# Design review: a nanobody against the integrase of the Stutzerimonas stutzeri group

Target, integrase (possibly one domain of it): MISHILARIRWNGLSPLHQRRHSTRIKVMLNAMAERFPHLKHPEQVKLKHLCWLHDMWLIKQGFADATRSDYKRSMALLVAALGGSLHWQSALNMTKDSRKGGRPETCKAIKTKRRS

Binder, starting nanobody: QVQLQESGGGLVQPGGSLRLSCAASGRTLSGDTASWFRQAPGKEREFVAVAFWRIGITFYADSVQGRFTVSRDDAKNTVYLQMNSLKPEDTAVYYCAIFVYEDDGYDDRYWGQGTQVTVSS

This is the structural model for those sequences.
């Protein structure tokens, strides 16, 4: 699963150093997801709820400094795109340009209340 | 139910080395993510290092990169922090922590009691 997802990432002109840094963080997140949800064997089995768990539970619980946590969120955006993620997934994970300006997101737990779009 | 106990702290001169130990009981650490934090007097607890054992990846805070190394001994159920080239700014109480994935969905982090490291000129 992890290698298939990594092969789908679009690097959009990022330097080799930045590509390696993103790949390392994405491997960490995918490993965490696979340990938490051991039934996930194929990329198409990954659903928004698994990404919500990464964003709202796992990442917060790691205790990283703010800069490192932001780096992981940037890497998570590449992961979401590699999984074929829609604007719905990006909005739910607060990855759109305007999301950070609007204050703290109610993240994935608020998805059901915000499914009007 | 999981308990973590740090040890190996002490007084050391600048440029010296220490190895901190974090012994776990009540749980085998085989797949758990292990991390180290520190807290200097009057400051907030800050991240030092994390090890993702299953995939062989470690991360270090910029301030300790190249000087500190995380390792473990599975037979002793113990995680280590090797601290080399110590500086006065490394003076702090050091805490180990593990992140546990629970089947009930209440994943959580467990903390040790801390061990004092003092680096004095």
């Amino acid at each position: 699963m992890i290698s298939h997802i990594l092969a789908r990432i679009r690097w959009n002109g990022l330097s080799p150093l930045h590509q390696r840094r993103h790949s390392t963080r994405i491997k960490v997140m995918l490993n965490a997801m696979a340990e938490r949800f051991p039934h996930l064997k194929h990329p198409e089995q990954v659903k928004l709820k698994h990404l919500c768990w990464l964003h709202d539970m796992w990442l917060i619980k790691q205790g990283f400094a703010d800069a490192t946590r932001s780096d992981y969120k940037r890497s998570m955006a590449l992961l979401v795109a590699a999984l074929g993620g829609s604007l719905h997934w990006q909005s739910a994970l607060n990855m759109t340009k305007d999301s950070r300006k609007g204050g703290r997101p109610e993240t994935c737990k608020a998805i059901k209340t915000k499914r009007r779009s | 139910q999981v308990q973590l106990q740090e040890s190996g702290g002490g007084l050391v001169q600048p440029g010296g080395s220490l190895r901190l130990s974090c012994a776990a009981s009540g749980r085998t650490l085989s797949g758990d993510t292990a991390s180290w934090f520190r807290q200097a007097p009057g400051k907030e607890r800050e991240f030092v290092a994390v090890a993702f054992w299953r995939i062989g990846i470690t991360f270090y805070a910029d301030s300790v990169q190249g000087r500190f190394t995380v390792s473990r001994d599975d037979a002793k159920n113990t995680v280590y922090l090797q601290m080399n080239s110590l500086k006065p700014e490394d003076t702090a109480v050091y805490y180990c922590a593990i992140f546990v994935y629970e089947d009930d969905g209440y994943d959580d982090r467990y903390w040790g009691q801390g061990t004092q490291v003092t680096v004095s000129s």

Residues are counted sequentially along each chain as shown, not by an antibody numbering scheme. All structures and rankings below are model predictions, and laboratory measurements of binding could differ.

The site lies on two helical stretches of the target, one running through T24, V28, N31 and E35 to R36, the other from W53 through W58 and K61 to Q62, with a loop at G63, F64 and A65 beside them. It mixes greasy surface (V28, W53, W58, F64) with charge: E35 is negative, R36 and K61 positive.

In the starting design, CDR2 covered the first stretch. F52, I55, I57 and F59 lay against V28 and its neighbors, and R54 paired with E35. CDR3 reached the second stretch: F99 and Y101 touched W58, D107 paired with R36, and D108 with K61. Framework residues F37 and F47 met the loop.

Each step tested replacements on the incumbent, the best-ranked design so far.

## Step 1: F52Y, Y101R, E102L, D107E

The replacements were F52Y in CDR2 and Y101R, E102L and D107E in CDR3. The set ranked far worse than the starting design in the predictions, which remained the incumbent. F52 had touched V28 and W58, Y101 had spanned E35, R36, W53 and W58, and D107 had paired with R36; E102 made little contact. The model found no reliable placement for the variant, so its new contacts cannot be read. One plausible factor is Y101R, which put a positive charge near the target's R36.

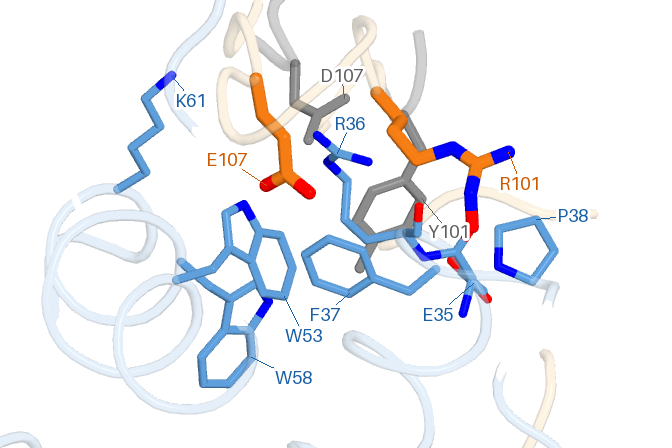
Close-up of Y101R and D107E near target residues E35, R36, W53 and K61, with the old side chains in gray, the new ones in orange and the target in blue. Here and below, any dashes link polar atoms that lie close in one sampled model; the text follows the consensus of the predictions, so the two can differ.

## Step 2: R109Y

R109Y, near the end of CDR3, was tested alone. It brought a large predicted gain and became the incumbent. R109 had bonded to the backbone of K61 and rested on Q62. Y109 gave up the K61 bond but kept Q62, adding a hydrogen bond to it. Elsewhere, Y101 gained a hydrogen bond to E35, D107 and D108 settled more closely on R36 and K61, and F37 lost G63. Removing a positive charge from beside K61 probably helped.

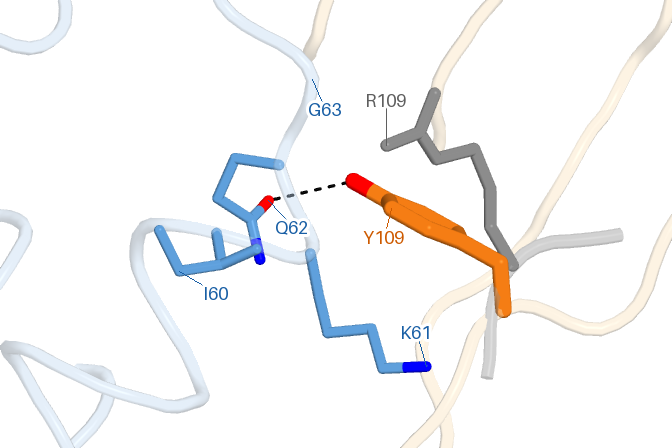
Close-up of R109Y beside target residues K61, Q62 and G63.

## Step 3: G31S, Y101L, Y106D, D108T

This step combined G31S in CDR1 with Y101L, Y106D and D108T in CDR3. Computed binding went down sharply, and the incumbent stayed. Before the change, Y101 held E35, R36 and W53, Y106 touched K114 and R115 in the target's tail, and D108 paired with K61; G31 only grazed E35. No trustworthy docked arrangement emerged afterward. Threonine has no charge to offer K61, which may be part of the cause, but the four replacements cannot be separated.

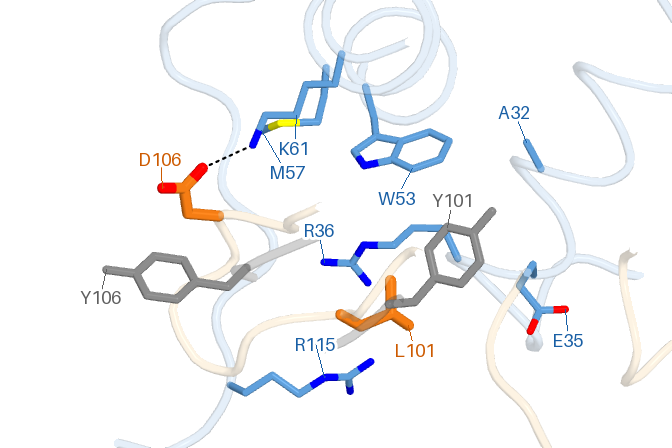
Close-up of Y101L and Y106D near target residues E35, R36, W53 and R115.

## Step 4: R54Q, F59L, F99Y, D108R

The replacements were R54Q and F59L in CDR2, with F99Y and D108R in CDR3. The modelled interface deteriorated badly, so the incumbent was kept. Q54 lost the salt bridge to E35, L59 moved from T24 and V28 to F64, and R108 had no lasting contact. Y99 kept W58 and K61 and added W53, so contact at that position survived. The likeliest contributor is D108R, which set a positive charge against K61 where a negative one had paired with it.

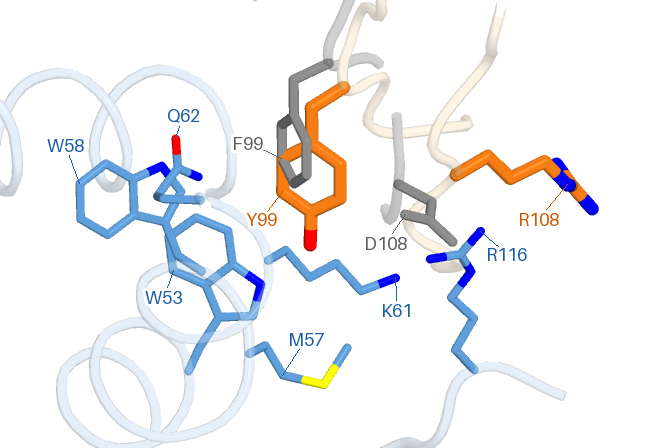
Close-up of F99Y and D108R near target residues W53, W58, K61 and Q62.

## Step 5: Y106N

Y106N in CDR3 was tested alone. Predicted affinity was essentially unchanged, and the incumbent was retained. Y106 had rested on K114 and R115 and bonded to the backbone of R115; N106 held nothing steadily. Because this was a single replacement, it suggests that those contacts with the target's tail contributed little to the ranking.

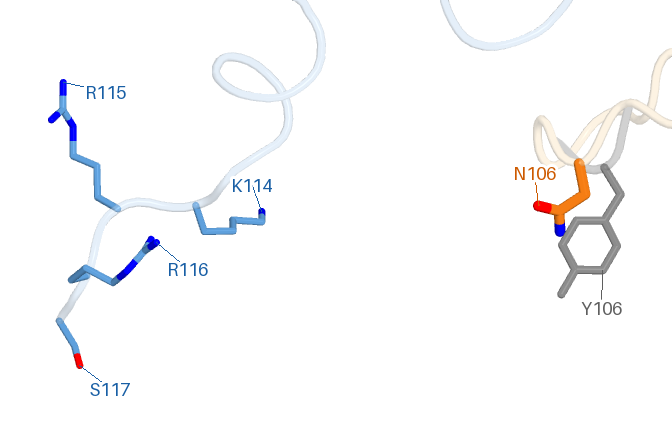
Close-up of Y106N near target residues K114, R115 and R116.

## Step 6: I55T, F59Y, Y101L, Y106T

Here I55T and F59Y in CDR2 were joined by Y101L and Y106T in CDR3. The set ranked worse in the predictions and was not carried forward. The binder shifted on the target. T55 and Y59 each gained a hydrogen bond to N31, and Y59 still covered V28, but L101 kept only R36, losing E35 and W53. F47 also lost F64, and F52 lost W58. Leucine lacks tyrosine's ring and hydroxyl, which may explain why the new polar bonds did not compensate.

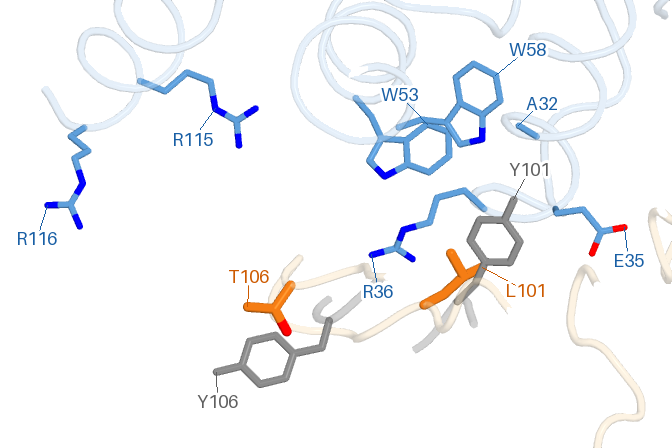
Close-up of Y101L and Y106T near target residues E35, R36, W53 and R115.

## Step 7: F52Y, F59N

Two CDR2 replacements, F52Y and F59N, were made together. They are expected to reduce affinity, and the incumbent held its place. Y52 still lay on V28 but lost W58, while N59 only brushed V28 and Y72 where F59 had rested on T24 and V28. Y109 also lost its packing against Q62. Asparagine is smaller and more polar than phenylalanine, a poor match for V28, though the pair does not show which replacement cost more.

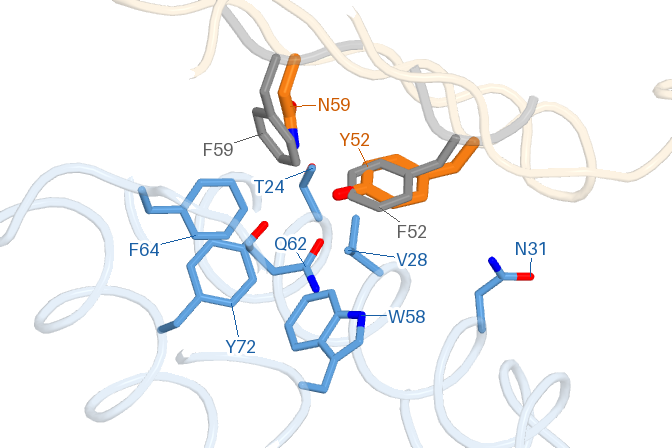
Close-up of F52Y and F59N near target residues T24, V28, N31 and W58.

## Step 8: F52R, F99L, Y101L, G105R

F52R in CDR2 was combined with F99L, Y101L and G105R in CDR3. The result was a predicted loss, and the incumbent stayed. The binder docked differently: R52 paired with D56 and touched C52 and A92, L99 met L48 and K49, and L101 reached K49, C52, W53 and D56. The backbone of R105 bonded to K49. With the whole arrangement changed, the contacts cannot assign the loss to any one residue. One possible influence is the charge of R52, which found an acidic partner away from the original V28 and W58 contacts.

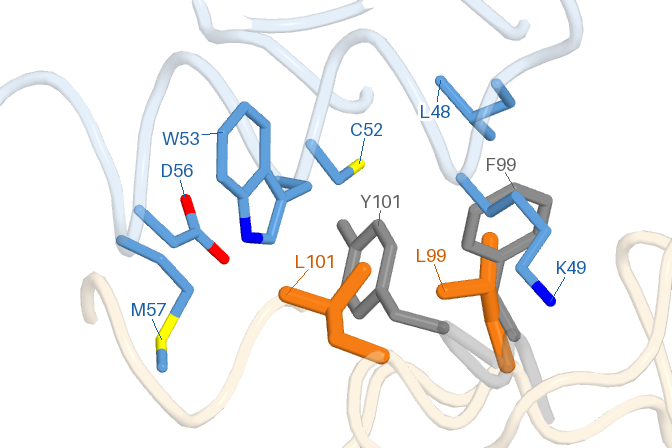
Close-up of Y101L and F99L near target residues L48, K49, W53 and D56, with the old binder laid onto the new pose.

## Step 9: F99D, Y101F

The two replacements, F99D and Y101F, both fell in CDR3. Computed binding went down by a large margin, and the incumbent was kept. F99 had covered W58 and K61; Y101 had touched E35, R36 and W53, with a hydrogen bond to E35. The variant gave no dependable pose to compare. Aspartate has no greasy ring to set against W58, a likely contributor, while phenylalanine at 101 lacks the hydroxyl of tyrosine.

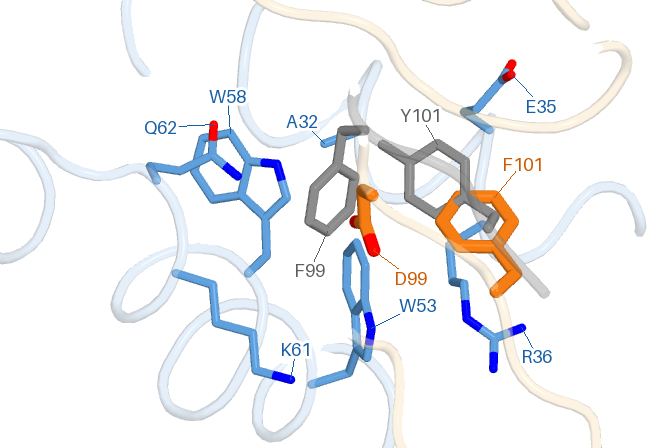
Close-up of Y101F and F99D near target residues E35, W53, W58 and K61.

## Step 10: V50G, F99H, Y106P, Y109R

V50G in CDR2 was tested with F99H, Y106P and Y109R in CDR3, the last restoring the starting residue. The set ranked far worse by prediction, leaving the incumbent in place. V50 had made only slight contact with F64, whereas F99 covered W58 and K61 and Y109 held Q62. No new contacts could be assigned with confidence. Returning a positive charge to the neighborhood of K61 may have hurt, in keeping with step 2, but three other replacements came with it.

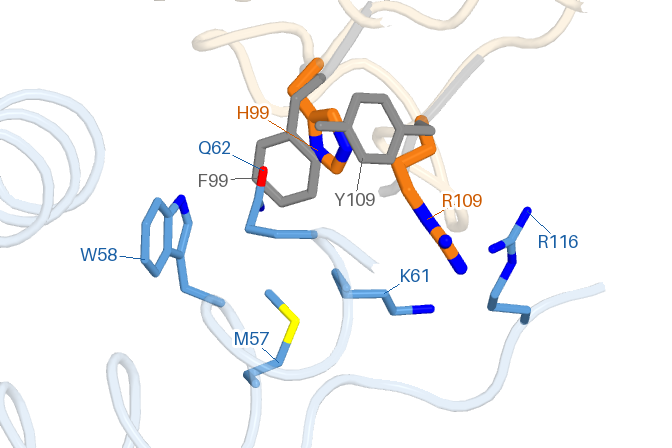
Close-up of Y109R and F99H near target residues W58, K61 and Q62, with the variant laid onto the earlier design's pose.

## Step 11: I55L, F59S, D107I, D108N

I55L and F59S altered CDR2, and D107I and D108N altered CDR3. The predicted loss was large, and the incumbent did not change. I55 and F59 had both rested on V28, D107 had paired with R36 and bonded to W53, and D108 had paired with K61. The model could not place the variant reliably. D107I and D108N removed two negative charges facing R36 and K61, probably a substantial part of the problem.

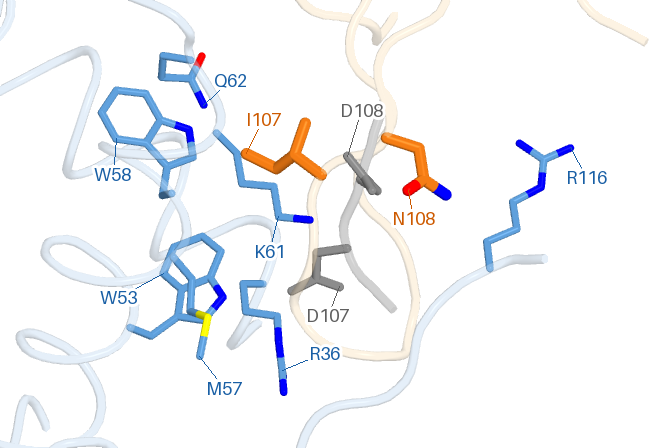
Close-up of D107I and D108N near target residues R36, W53, W58 and K61.

## Step 12: Y101Q, D104S, D108M, Y109E

All four replacements were in CDR3: Y101Q, D104S, D108M and Y109E. The modelled interface deteriorated severely, and the incumbent was retained. Y101 had covered E35, R36 and W53, D108 had paired with K61, and Y109 had held Q62; D104 scarcely met K114. The variant's contacts were too uncertain to interpret. Methionine cannot replace the charge that D108 offered K61, one plausible reason among several.

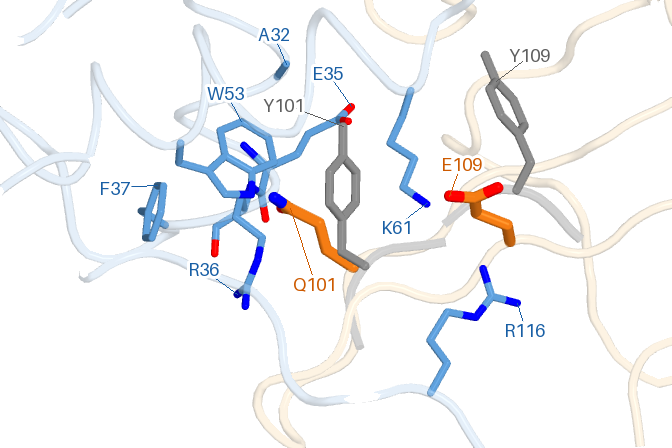
Close-up of Y101Q and Y109E near target residues E35, R36, W53 and K61, with the variant laid onto the earlier design's pose.

## Step 13: I57A, Y109Q

I57A in CDR2 was paired with Y109Q in CDR3. The pair ranked better in the predictions and became the incumbent. A57 gave up T24, K27 and V28, only grazing N31, while Q109 bonded to the backbones of K61 and Q62. The binder shifted: F37 reached F64, E44 reached A65 and F52 reached N31, although F52 lost W58 and I55 lost K27 and V28. Alanine's smaller size may have allowed the shift, but the two replacements were not tested apart.

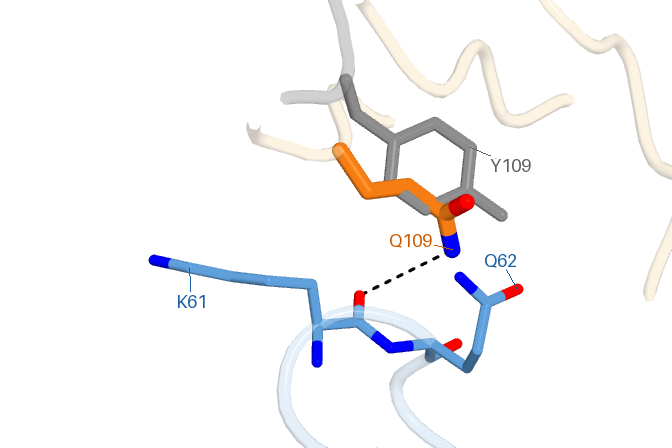
Close-up of Y109Q beside target residues K61 and Q62.

## Step 14: F52L, R54I, A57V, F59D

Four CDR2 positions changed: F52L, R54I, A57V and F59D. Predicted affinity fell heavily, so the incumbent stood. F52 had come to cover V28, N31, A32 and E35, and F59 covered K27, V28 and N31. R54 touched E35 and bonded to it through its backbone. The model gave no settled arrangement for the variant. Aspartate at 59 put a charge where a greasy ring had met V28, a probable contributor.

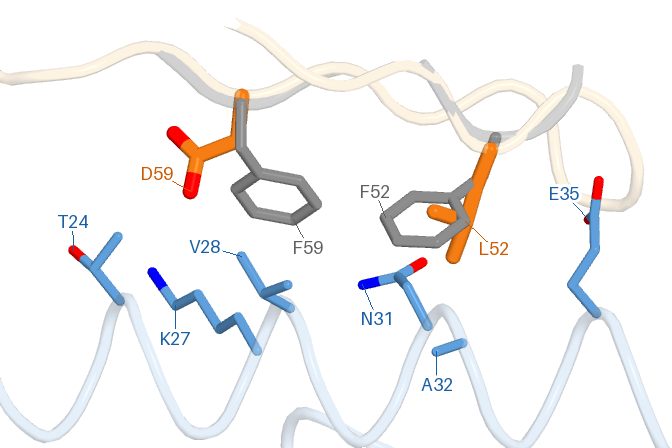
Close-up of F52L and F59D near target residues K27, V28, N31 and E35, with the variant laid onto the earlier design's pose.

## Step 15: R54Y, Y101F, D108K, Q109T

R54Y in CDR2 was combined with Y101F, D108K and Q109T in CDR3. The set ranked far worse by prediction and was dropped. R54 and Y101 had both touched E35, D108 had paired with K61, and Q109 had bonded to the backbones of K61 and Q62. No reliable pose replaced these contacts. D108K set two positive charges near each other, as D108R had in step 4, and this is the clearest suspect.

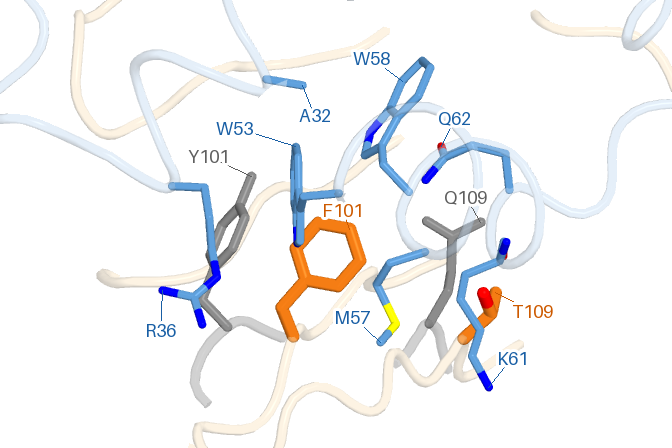
Close-up of Y101F and Q109T near target residues R36, W53, K61 and Q62, with the variant laid onto the earlier design's pose.

## Step 16: L29I, T33S, I55G, E102R

L29I and T33S in CDR1 were combined with I55G in CDR2 and E102R in CDR3. Computed binding went up, and the set became the incumbent. Position 29 made no steady contact before or after, and 33 only grazed E35 both times. G55 lost the contact with N31 and the backbone bond to E35, while R102 kept its backbone bond to R36. Elsewhere, D62 paired with R21 and Y101 regained its bond to E35, though Q109 lost the K61 backbone. These contacts do not show which replacement helped.

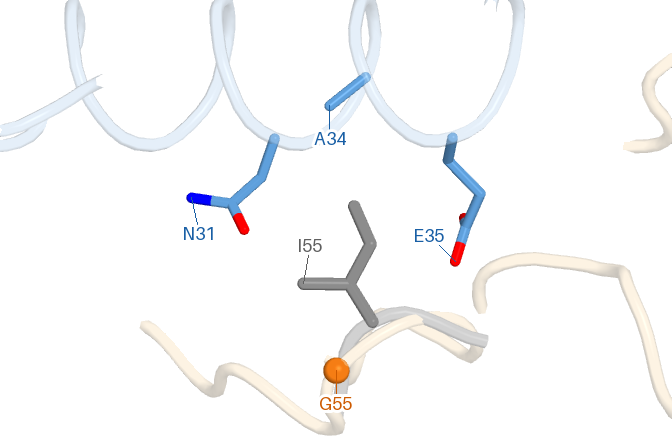
Close-up of I55G near target residues N31, A34 and E35.

## Step 17: R54T, F99M, Y101W, D108E

R54T in CDR2 was tested with F99M, Y101W and D108E in CDR3. The predicted loss was large, and the incumbent was unchanged. R54 had touched E35 and P38, F99 had covered W53, W58 and K61, Y101 had bonded to E35, and D108 had paired with K61. The variant had no dependable placement. E108 kept the negative charge, so charge alone cannot explain the result. Tryptophan is bulkier than tyrosine and lacks its hydroxyl, which may have counted against it.

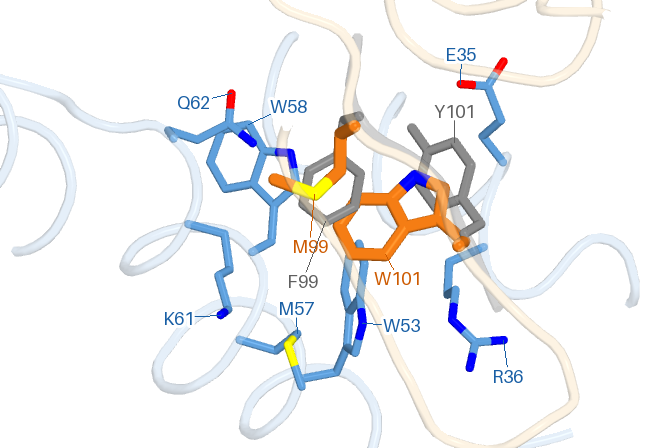
Close-up of Y101W and F99M near target residues E35, W53, W58 and K61, with the variant laid onto the earlier design's pose.

## The leading design

The incumbent from step 16 finished as the best-ranked design, far ahead of the start in the predictions. It carries L29I, T33S, I55G, I57A, E102R and R109Q.

Binder, final nanobody: QVQLQESGGGLVQPGGSLRLSCAASGRTISGDSASWFRQAPGKEREFVAVAFWRGGATFYADSVQGRFTVSRDDAKNTVYLQMNSLKPEDTAVYYCAIFVYRDDGYDDQYWGQGTQVTVSS

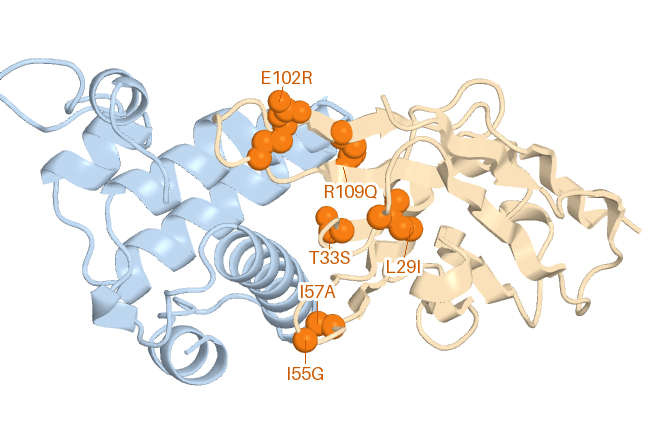
The whole final complex, with the target in pale blue, the binder in pale orange and the side chains that differ from the start as orange spheres.

## What this target wants from a binder

The predictions favor an aromatic CDR2 surface against the first helical stretch. F52 and F59 cover V28 and N31, and every set that replaced either one lost. Even tyrosine appeared only in losing sets, though never alone. R54 is also worth keeping beside E35, with the same reservation.

In CDR3, they favor F99 against W53, W58 and K61, and Y101 between E35, R36 and W53. No substitute at either position appeared in a winning set. D107 and D108 supply negative charge to R36 and K61. Avoid arginine or lysine at 108, and do not assume that glutamate is equivalent to aspartate at either position: both swaps appeared only in sets that lost heavily.

Position 109 favors an uncharged side chain that can engage Q62. Tyrosine clearly outranked arginine on its own, and glutamine then came in with I57A. Being uncharged is not sufficient, however, since threonine appeared in a losing set.

Some positions seem more forgiving. Y106N alone changed little, so the target's tail looks like a poor place to seek affinity. Small residues at 55 and 57 arrived in winning sets, as did R102, but their separate effects remain unknown. The safest course the predictions suggest is to hold the aromatic and acidic core fixed and test changes around it one at a time.